# Designing a nanobody against dTDP-4-dehydrorhamnose 3,5-epimerase

The nanobody covers a patch of loops and adjoining strand, rich in basic side chains, on dTDP-4-dehydrorhamnose 3,5-epimerase from Alphaproteobacteria.

Target: MEKPNSLNALPRLGMTIERRTIKGLWRLIPEPAGDERGFFVETFRQSLIASEMGRPYVFAQSNHSRSVARTLRGFRTEPWDKAIYVTRGTALVVVVDPRPDSPTYREHETFLIGDAPGDRHRIVVSRGLANAFYCLTDVDYVNDVSEEYRPTGRRGFHWSAPGLGIDWPDTTPILSDADANLPSFDVFVEDRR

Starting nanobody: QVQLVESGGGLVQAGDSLRLACAASGITFPIDDMGWFRQAPGKEREYIARIYMLSGSTYYADSVKGRYTISRDNAKNTAYLQMNSLKPEDTANYYCAASVYVTDEGVYGDVFYWGQGTQVTVSS

All structures and binding effects here are computed, with a prediction model judging each interface, and none is measured. Numbering runs sequentially along each chain rather than by an antibody scheme. Every replacement is in the binder, and each variant is made from and compared with the current lead, initially the starting nanobody.

## The rim at target R19 and R55

Binder S55, in CDR2, has no steady target contact. What does S55D do?

Prediction: The variant is superior by the score and becomes the lead. The aspartate forms a salt bridge with target R19, which apparently outweighs the like charge of target E52 nearby.

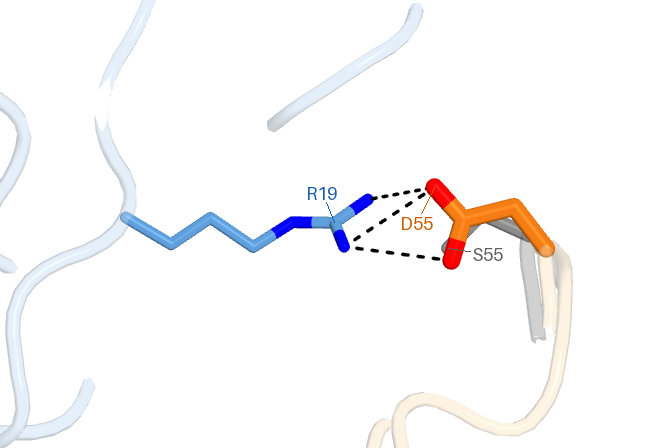
S55D beside target R19, with the old side chain gray, the new one orange and target residues blue. These views use one predicted model apiece and draw its polar contacts as dashes; the description keeps to bonds found in a majority of the models.

Binder Y101, in CDR3, lies against target R55 and hydrogen-bonds to it and to target R127. How does Y101R compare?

Prediction: It scores as inferior. The arginine reaches target M53 and the backbone of target E52, but gives up the tyrosine's contacts and brings positive charge near target K23, probably a poor trade.

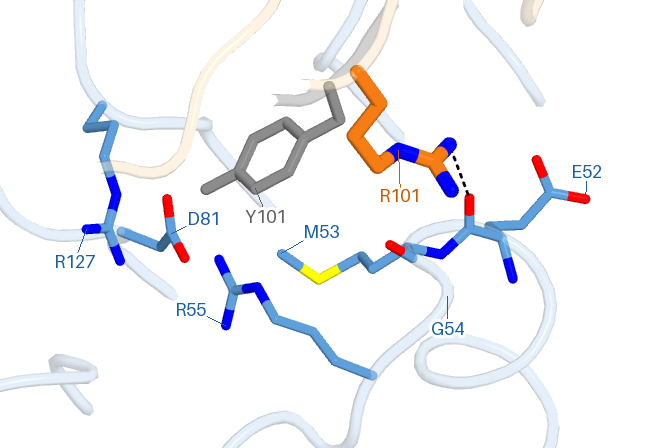
Y101R with target E52, M53, R55 and R127.

## Around target K23 and P103

Binder F112, in CDR3, nestles among target K23, R99, D101, S102 and P103. What follows from adding a hydroxyl with F112Y?

Prediction: By the score, this is far inferior. The model finds no reliable binding arrangement, so a lack of room for the hydroxyl is only a guess.

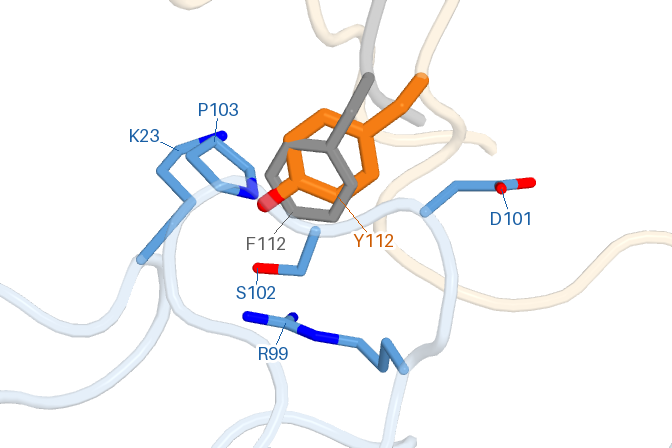
F112Y among target K23, R99, D101, S102 and P103.

And F112N, which puts a small amide in place of the same ring?

Prediction: This too is far inferior, with no dependable placement. Together, the two variants suggest that the site prefers a nonpolar side chain of a particular shape.

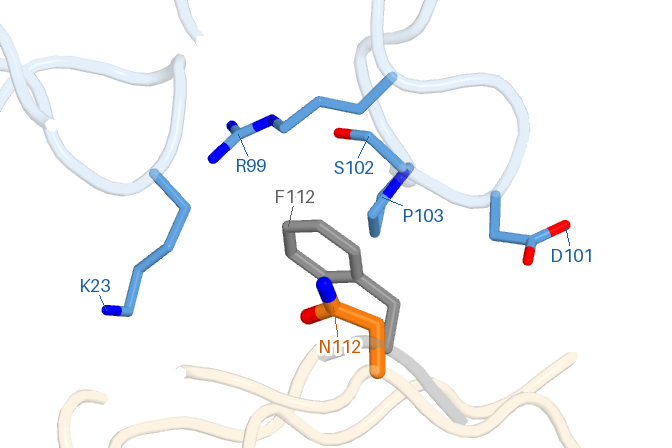
F112N laid onto the earlier design's pose, with target K23, R99 and D101 to P103.

Binder S57, in CDR2, hydrogen-bonds to target R19, and binder S99, in CDR3, touches target K23. How does S57G/S99E fare?

Prediction: The score marks it far inferior, and the complex is uncertain. Glycine cannot make the side-chain hydrogen bond and glutamate may crowd the lysine, but their effects cannot be separated.

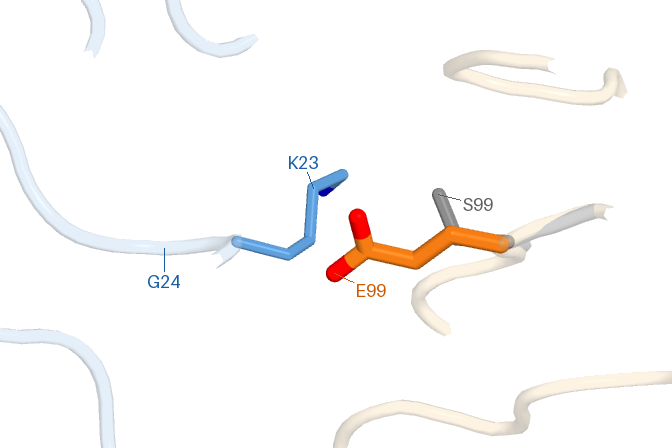
S99E laid onto the earlier design's pose, near target K23 and G24.

Binder D110, in CDR3, forms salt bridges with target K23 and R99. What happens with D110Y?

Prediction: It is superior by the score and is carried forward. The tyrosine packs against target K23, G24, W26 and S126 and hydrogen-bonds to target R55, while binder D33 gains a salt bridge with the lysine. Broader packing and this substitute charge partner likely repay the lost bridges.

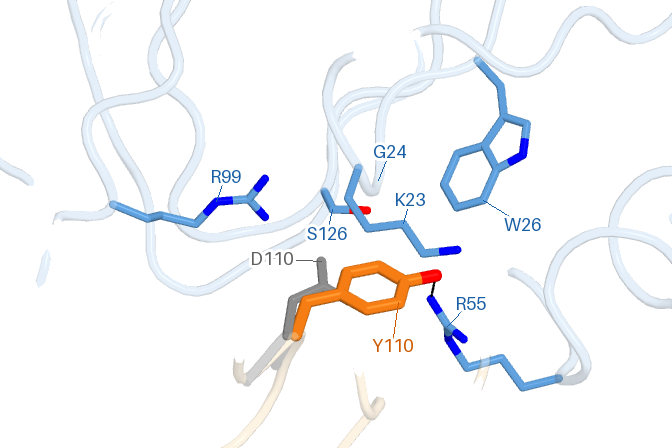
D110Y with target K23, G24, W26, R55, R99 and S126.

## Target arginines R19 and R127

In CDR2, binder L54 has no lasting contact, while binder S57 hydrogen-bonds to target R19. What comes of L54S/S57Q?

Prediction: The pair scores as superior, and both replacements join the lead. The glutamine keeps the hydrogen bond and the new serine grazes the same arginine. The contacts explain little, and neither replacement can be credited alone.

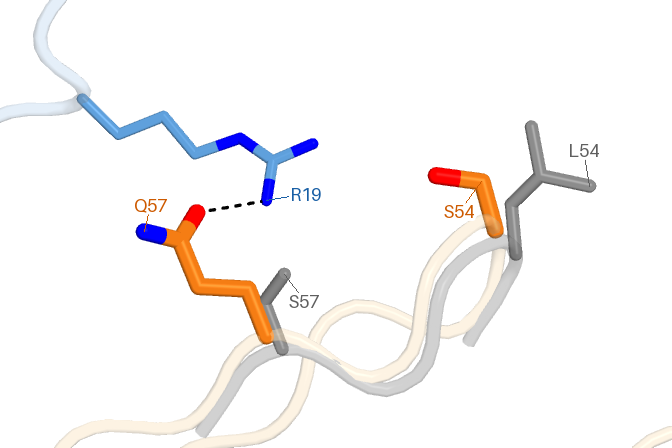
L54S and S57Q beside target R19.

Binder Y108, in CDR3, rests against target R127. What is the effect of Y108E?

Prediction: Superior by the score, this variant takes over as lead. Glutamate preserves the packing and adds a salt bridge to target R127, which seems to matter more than any repulsion from nearby target E147.

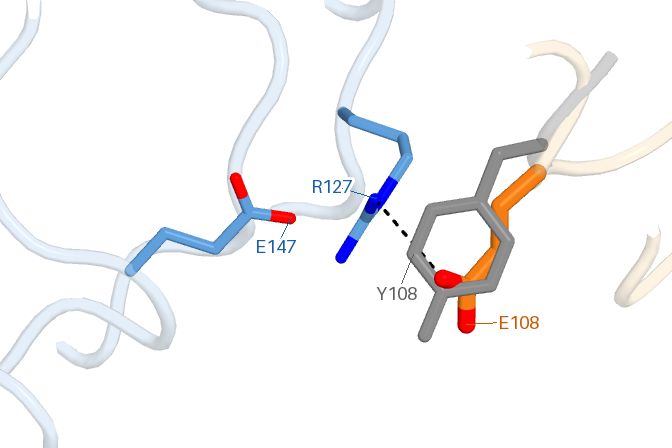
Y108E with target R127 and E147.

## CDR1 and the middle of CDR3

Binder D32, in CDR1, touches target K23 and forms a salt bridge with it. Where does D32V stand?

Prediction: It is far inferior by the score. Valine still touches the lysine but cannot pair with its charge, and binder Y110 loses contact with target W26. New polar contacts elsewhere apparently fail to compensate.

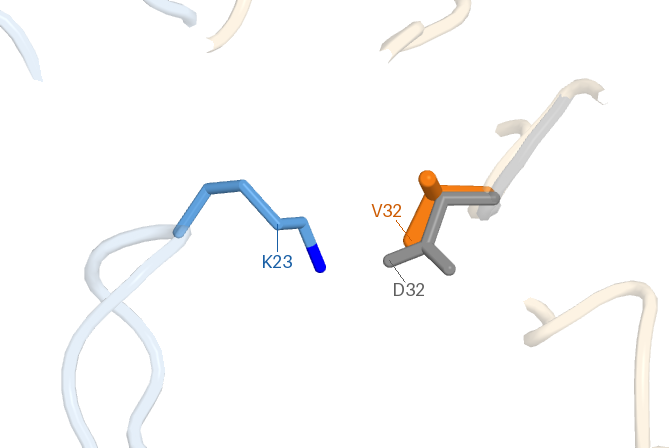
D32V beside target K23.

Binder Y101 now packs against and hydrogen-bonds to target R55. What does Y101A change?

Prediction: The variant comes out inferior. Alanine holds no steady contact, and binder E108 leaves target R127 for target R99 and R192. The tyrosine may both grip its own partner and help position the loop.

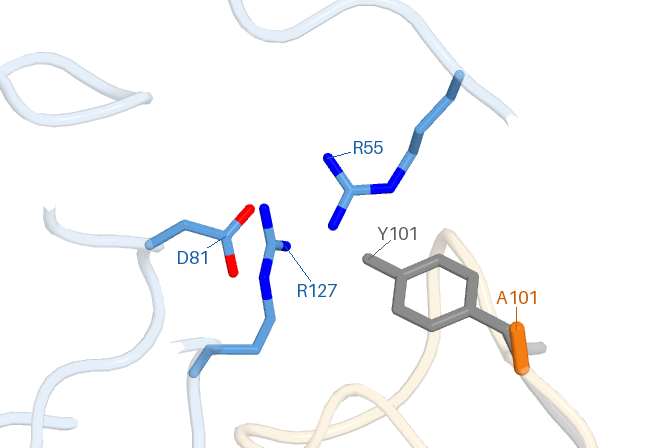
Y101A with target R55, D81 and R127.

Binder G109, in CDR3, only brushes target R127. How does G109L score?

Prediction: The result is inferior to the lead. Leucine finds no lasting partner on the target. The contacts do not explain the drop, though the loop may benefit from glycine's backbone freedom.

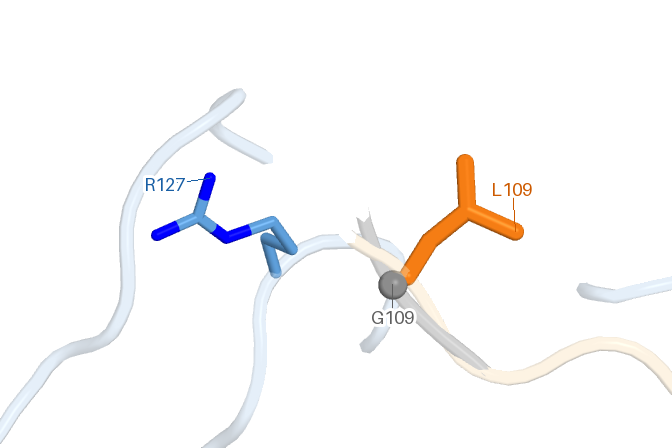
G109L near target R127.

## Facing the strand and loop from target R19 to K23

Binder R50, in CDR2, hydrogen-bonds to the backbone of target T21 and sits near the like charge of target K23, which binder S99 touches. What does R50Y/S99D do?

Prediction: The score places it far below the lead. The nanobody shifts, neither new residue keeps a steady contact, and binder D33 stops packing on target K23. Either replacement could be responsible.

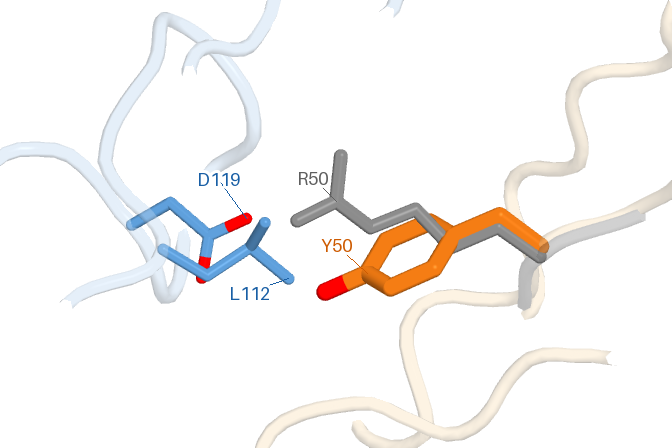
R50Y near target L112 and D119, with the old binder laid onto the new pose.

Binder D33, in CDR1, touches and pairs in charge with target K23, and binder Y52, in CDR2, lies against target R19. What about D33I/Y52V?

Prediction: This pair is far inferior, with no trustworthy arrangement of the complex. It removes both an acid and an aromatic ring, and either loss might account for that.

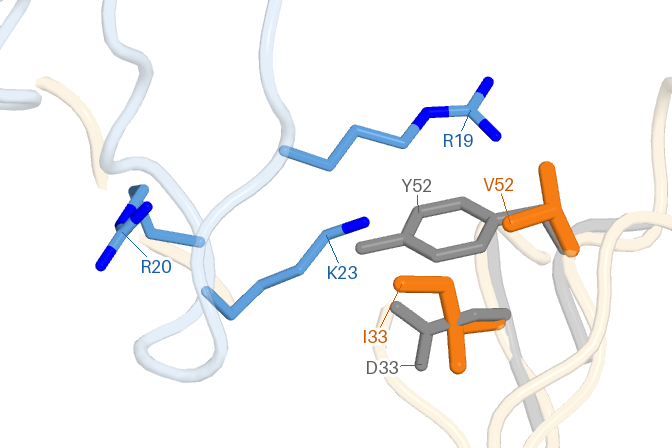
D33I and Y52V laid onto the earlier design's pose, with target R19, R20 and K23.

How does Y52V fare alone, replacing only the ring against target R19?

Prediction: It is also far inferior by the score. Valine still touches target R19, but the nanobody moves, breaking the hydrogen bonds from binder R50 to target T21 and from binder Q57 to target R19. The ring probably holds CDR2 in place. This replacement alone suffices for a large drop, leaving the cost of D33I unknown.

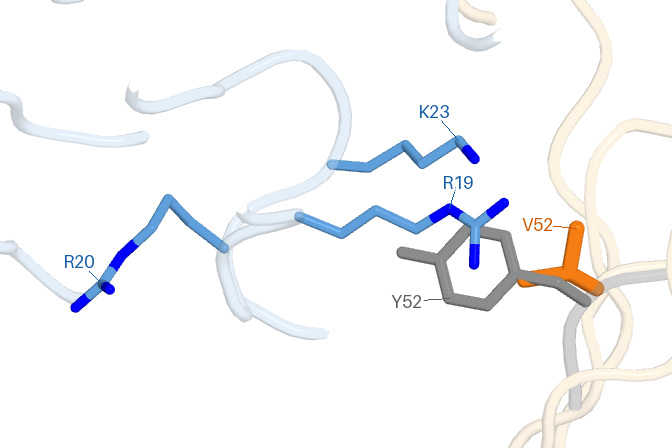
Y52V with target R19, R20 and K23.

## The neighbours of target K23

Binder F112 still contacts target K23, R99 and D101 to P103. What happens with the nonpolar replacement F112I?

Prediction: The variant scores as far inferior. Of those partners, isoleucine reaches only target P103. Hydrophobicity alone seems insufficient: the site appears to fit the flat, unsubstituted ring.

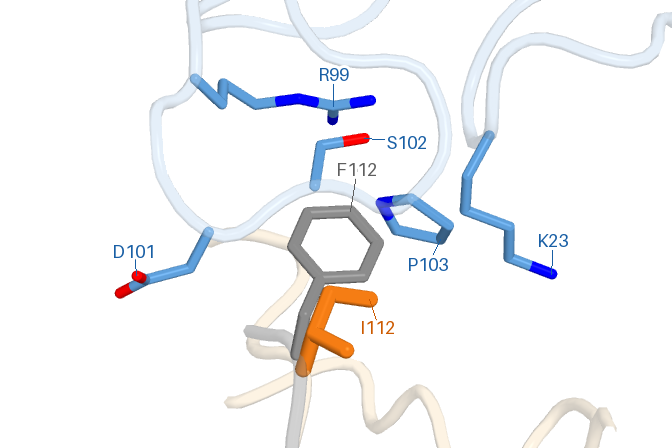
F112I among target K23, R99, D101, S102 and P103.

What if D32S replaces the aspartate that bridges to target K23?

Prediction: It is inferior by the score, though less severely than D32V. Serine hydrogen-bonds to the lysine, plausibly recovering part of what the salt bridge supplies.

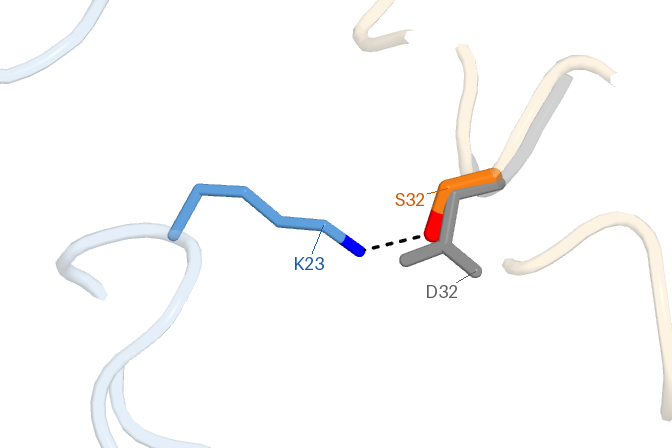
D32S beside target K23.

With binder D32 bridging to target K23 and binder Y101 hydrogen-bonding to target R55, how does D32Y/Y101F compare?

Prediction: By the score, it is far inferior. The new tyrosine packs on target K23 and hydrogen-bonds to target W26 and E52, but the salt bridge is gone, and the phenylalanine only skims target R55. Both losses may contribute, in unknown shares.

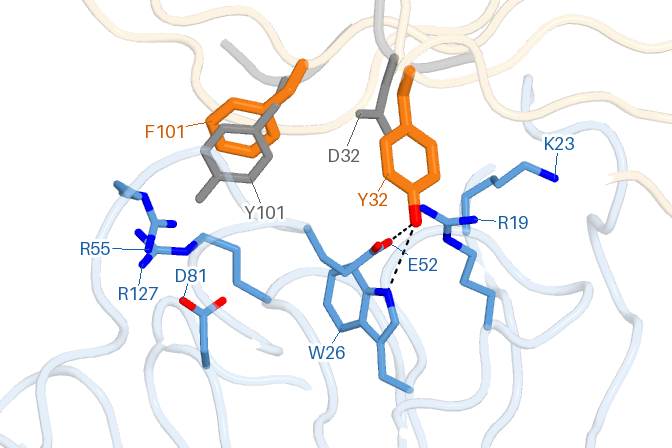
D32Y and Y101F with target K23, W26, E52 and R55.

## What this target wants

The best design overall carries L54S/S55D/S57Q/Y108E/D110Y. It is far superior to the start by the score, and its interface is predicted with confidence.

Final nanobody: QVQLVESGGGLVQAGDSLRLACAASGITFPIDDMGWFRQAPGKEREYIARIYMSDGQTYYADSVKGRYTISRDNAKNTAYLQMNSLKPEDTANYYCAASVYVTDEGVEGYVFYWGQGTQVTVSS

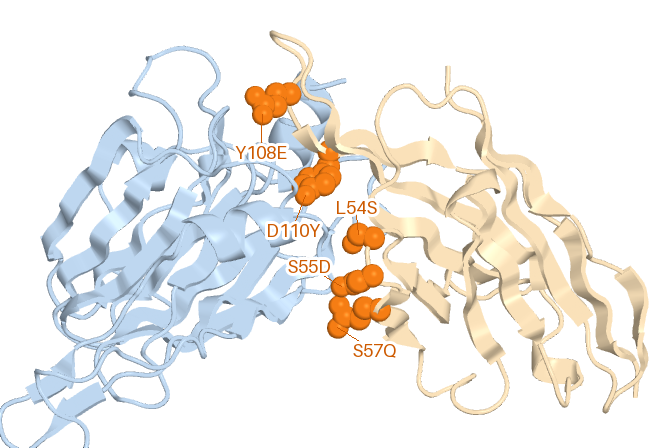
The whole final complex, with the target pale blue, the binder pale orange and side chains that differ from the start as orange spheres.

The predictions favor acids placed at specific basic residues: binder D32 at target K23, binder D55 at target R19 and binder E108 at target R127. Binder D33 also pairs with target K23, though it is never replaced alone. Acid is not preferred everywhere, since tyrosine does better than aspartate at binder position 110.

They also favor aromatic side chains at binder F112 by target P103, binder Y52 on target R19, binder Y101 on target R55 and binder Y110 against target K23 and W26. In the model, binder R50 and Q57 add hydrogen bonds, while the unvaried framework residues F37 and W114 cover target P103.

On the binder, the predictions argue against neutralizing D32, shrinking Y52 or Y101, putting arginine at 101 or leucine at 109, and exchanging F112, even for tyrosine. Acids at binder position 99 appear only in poorly scoring pairs, so they are suspect but untested alone.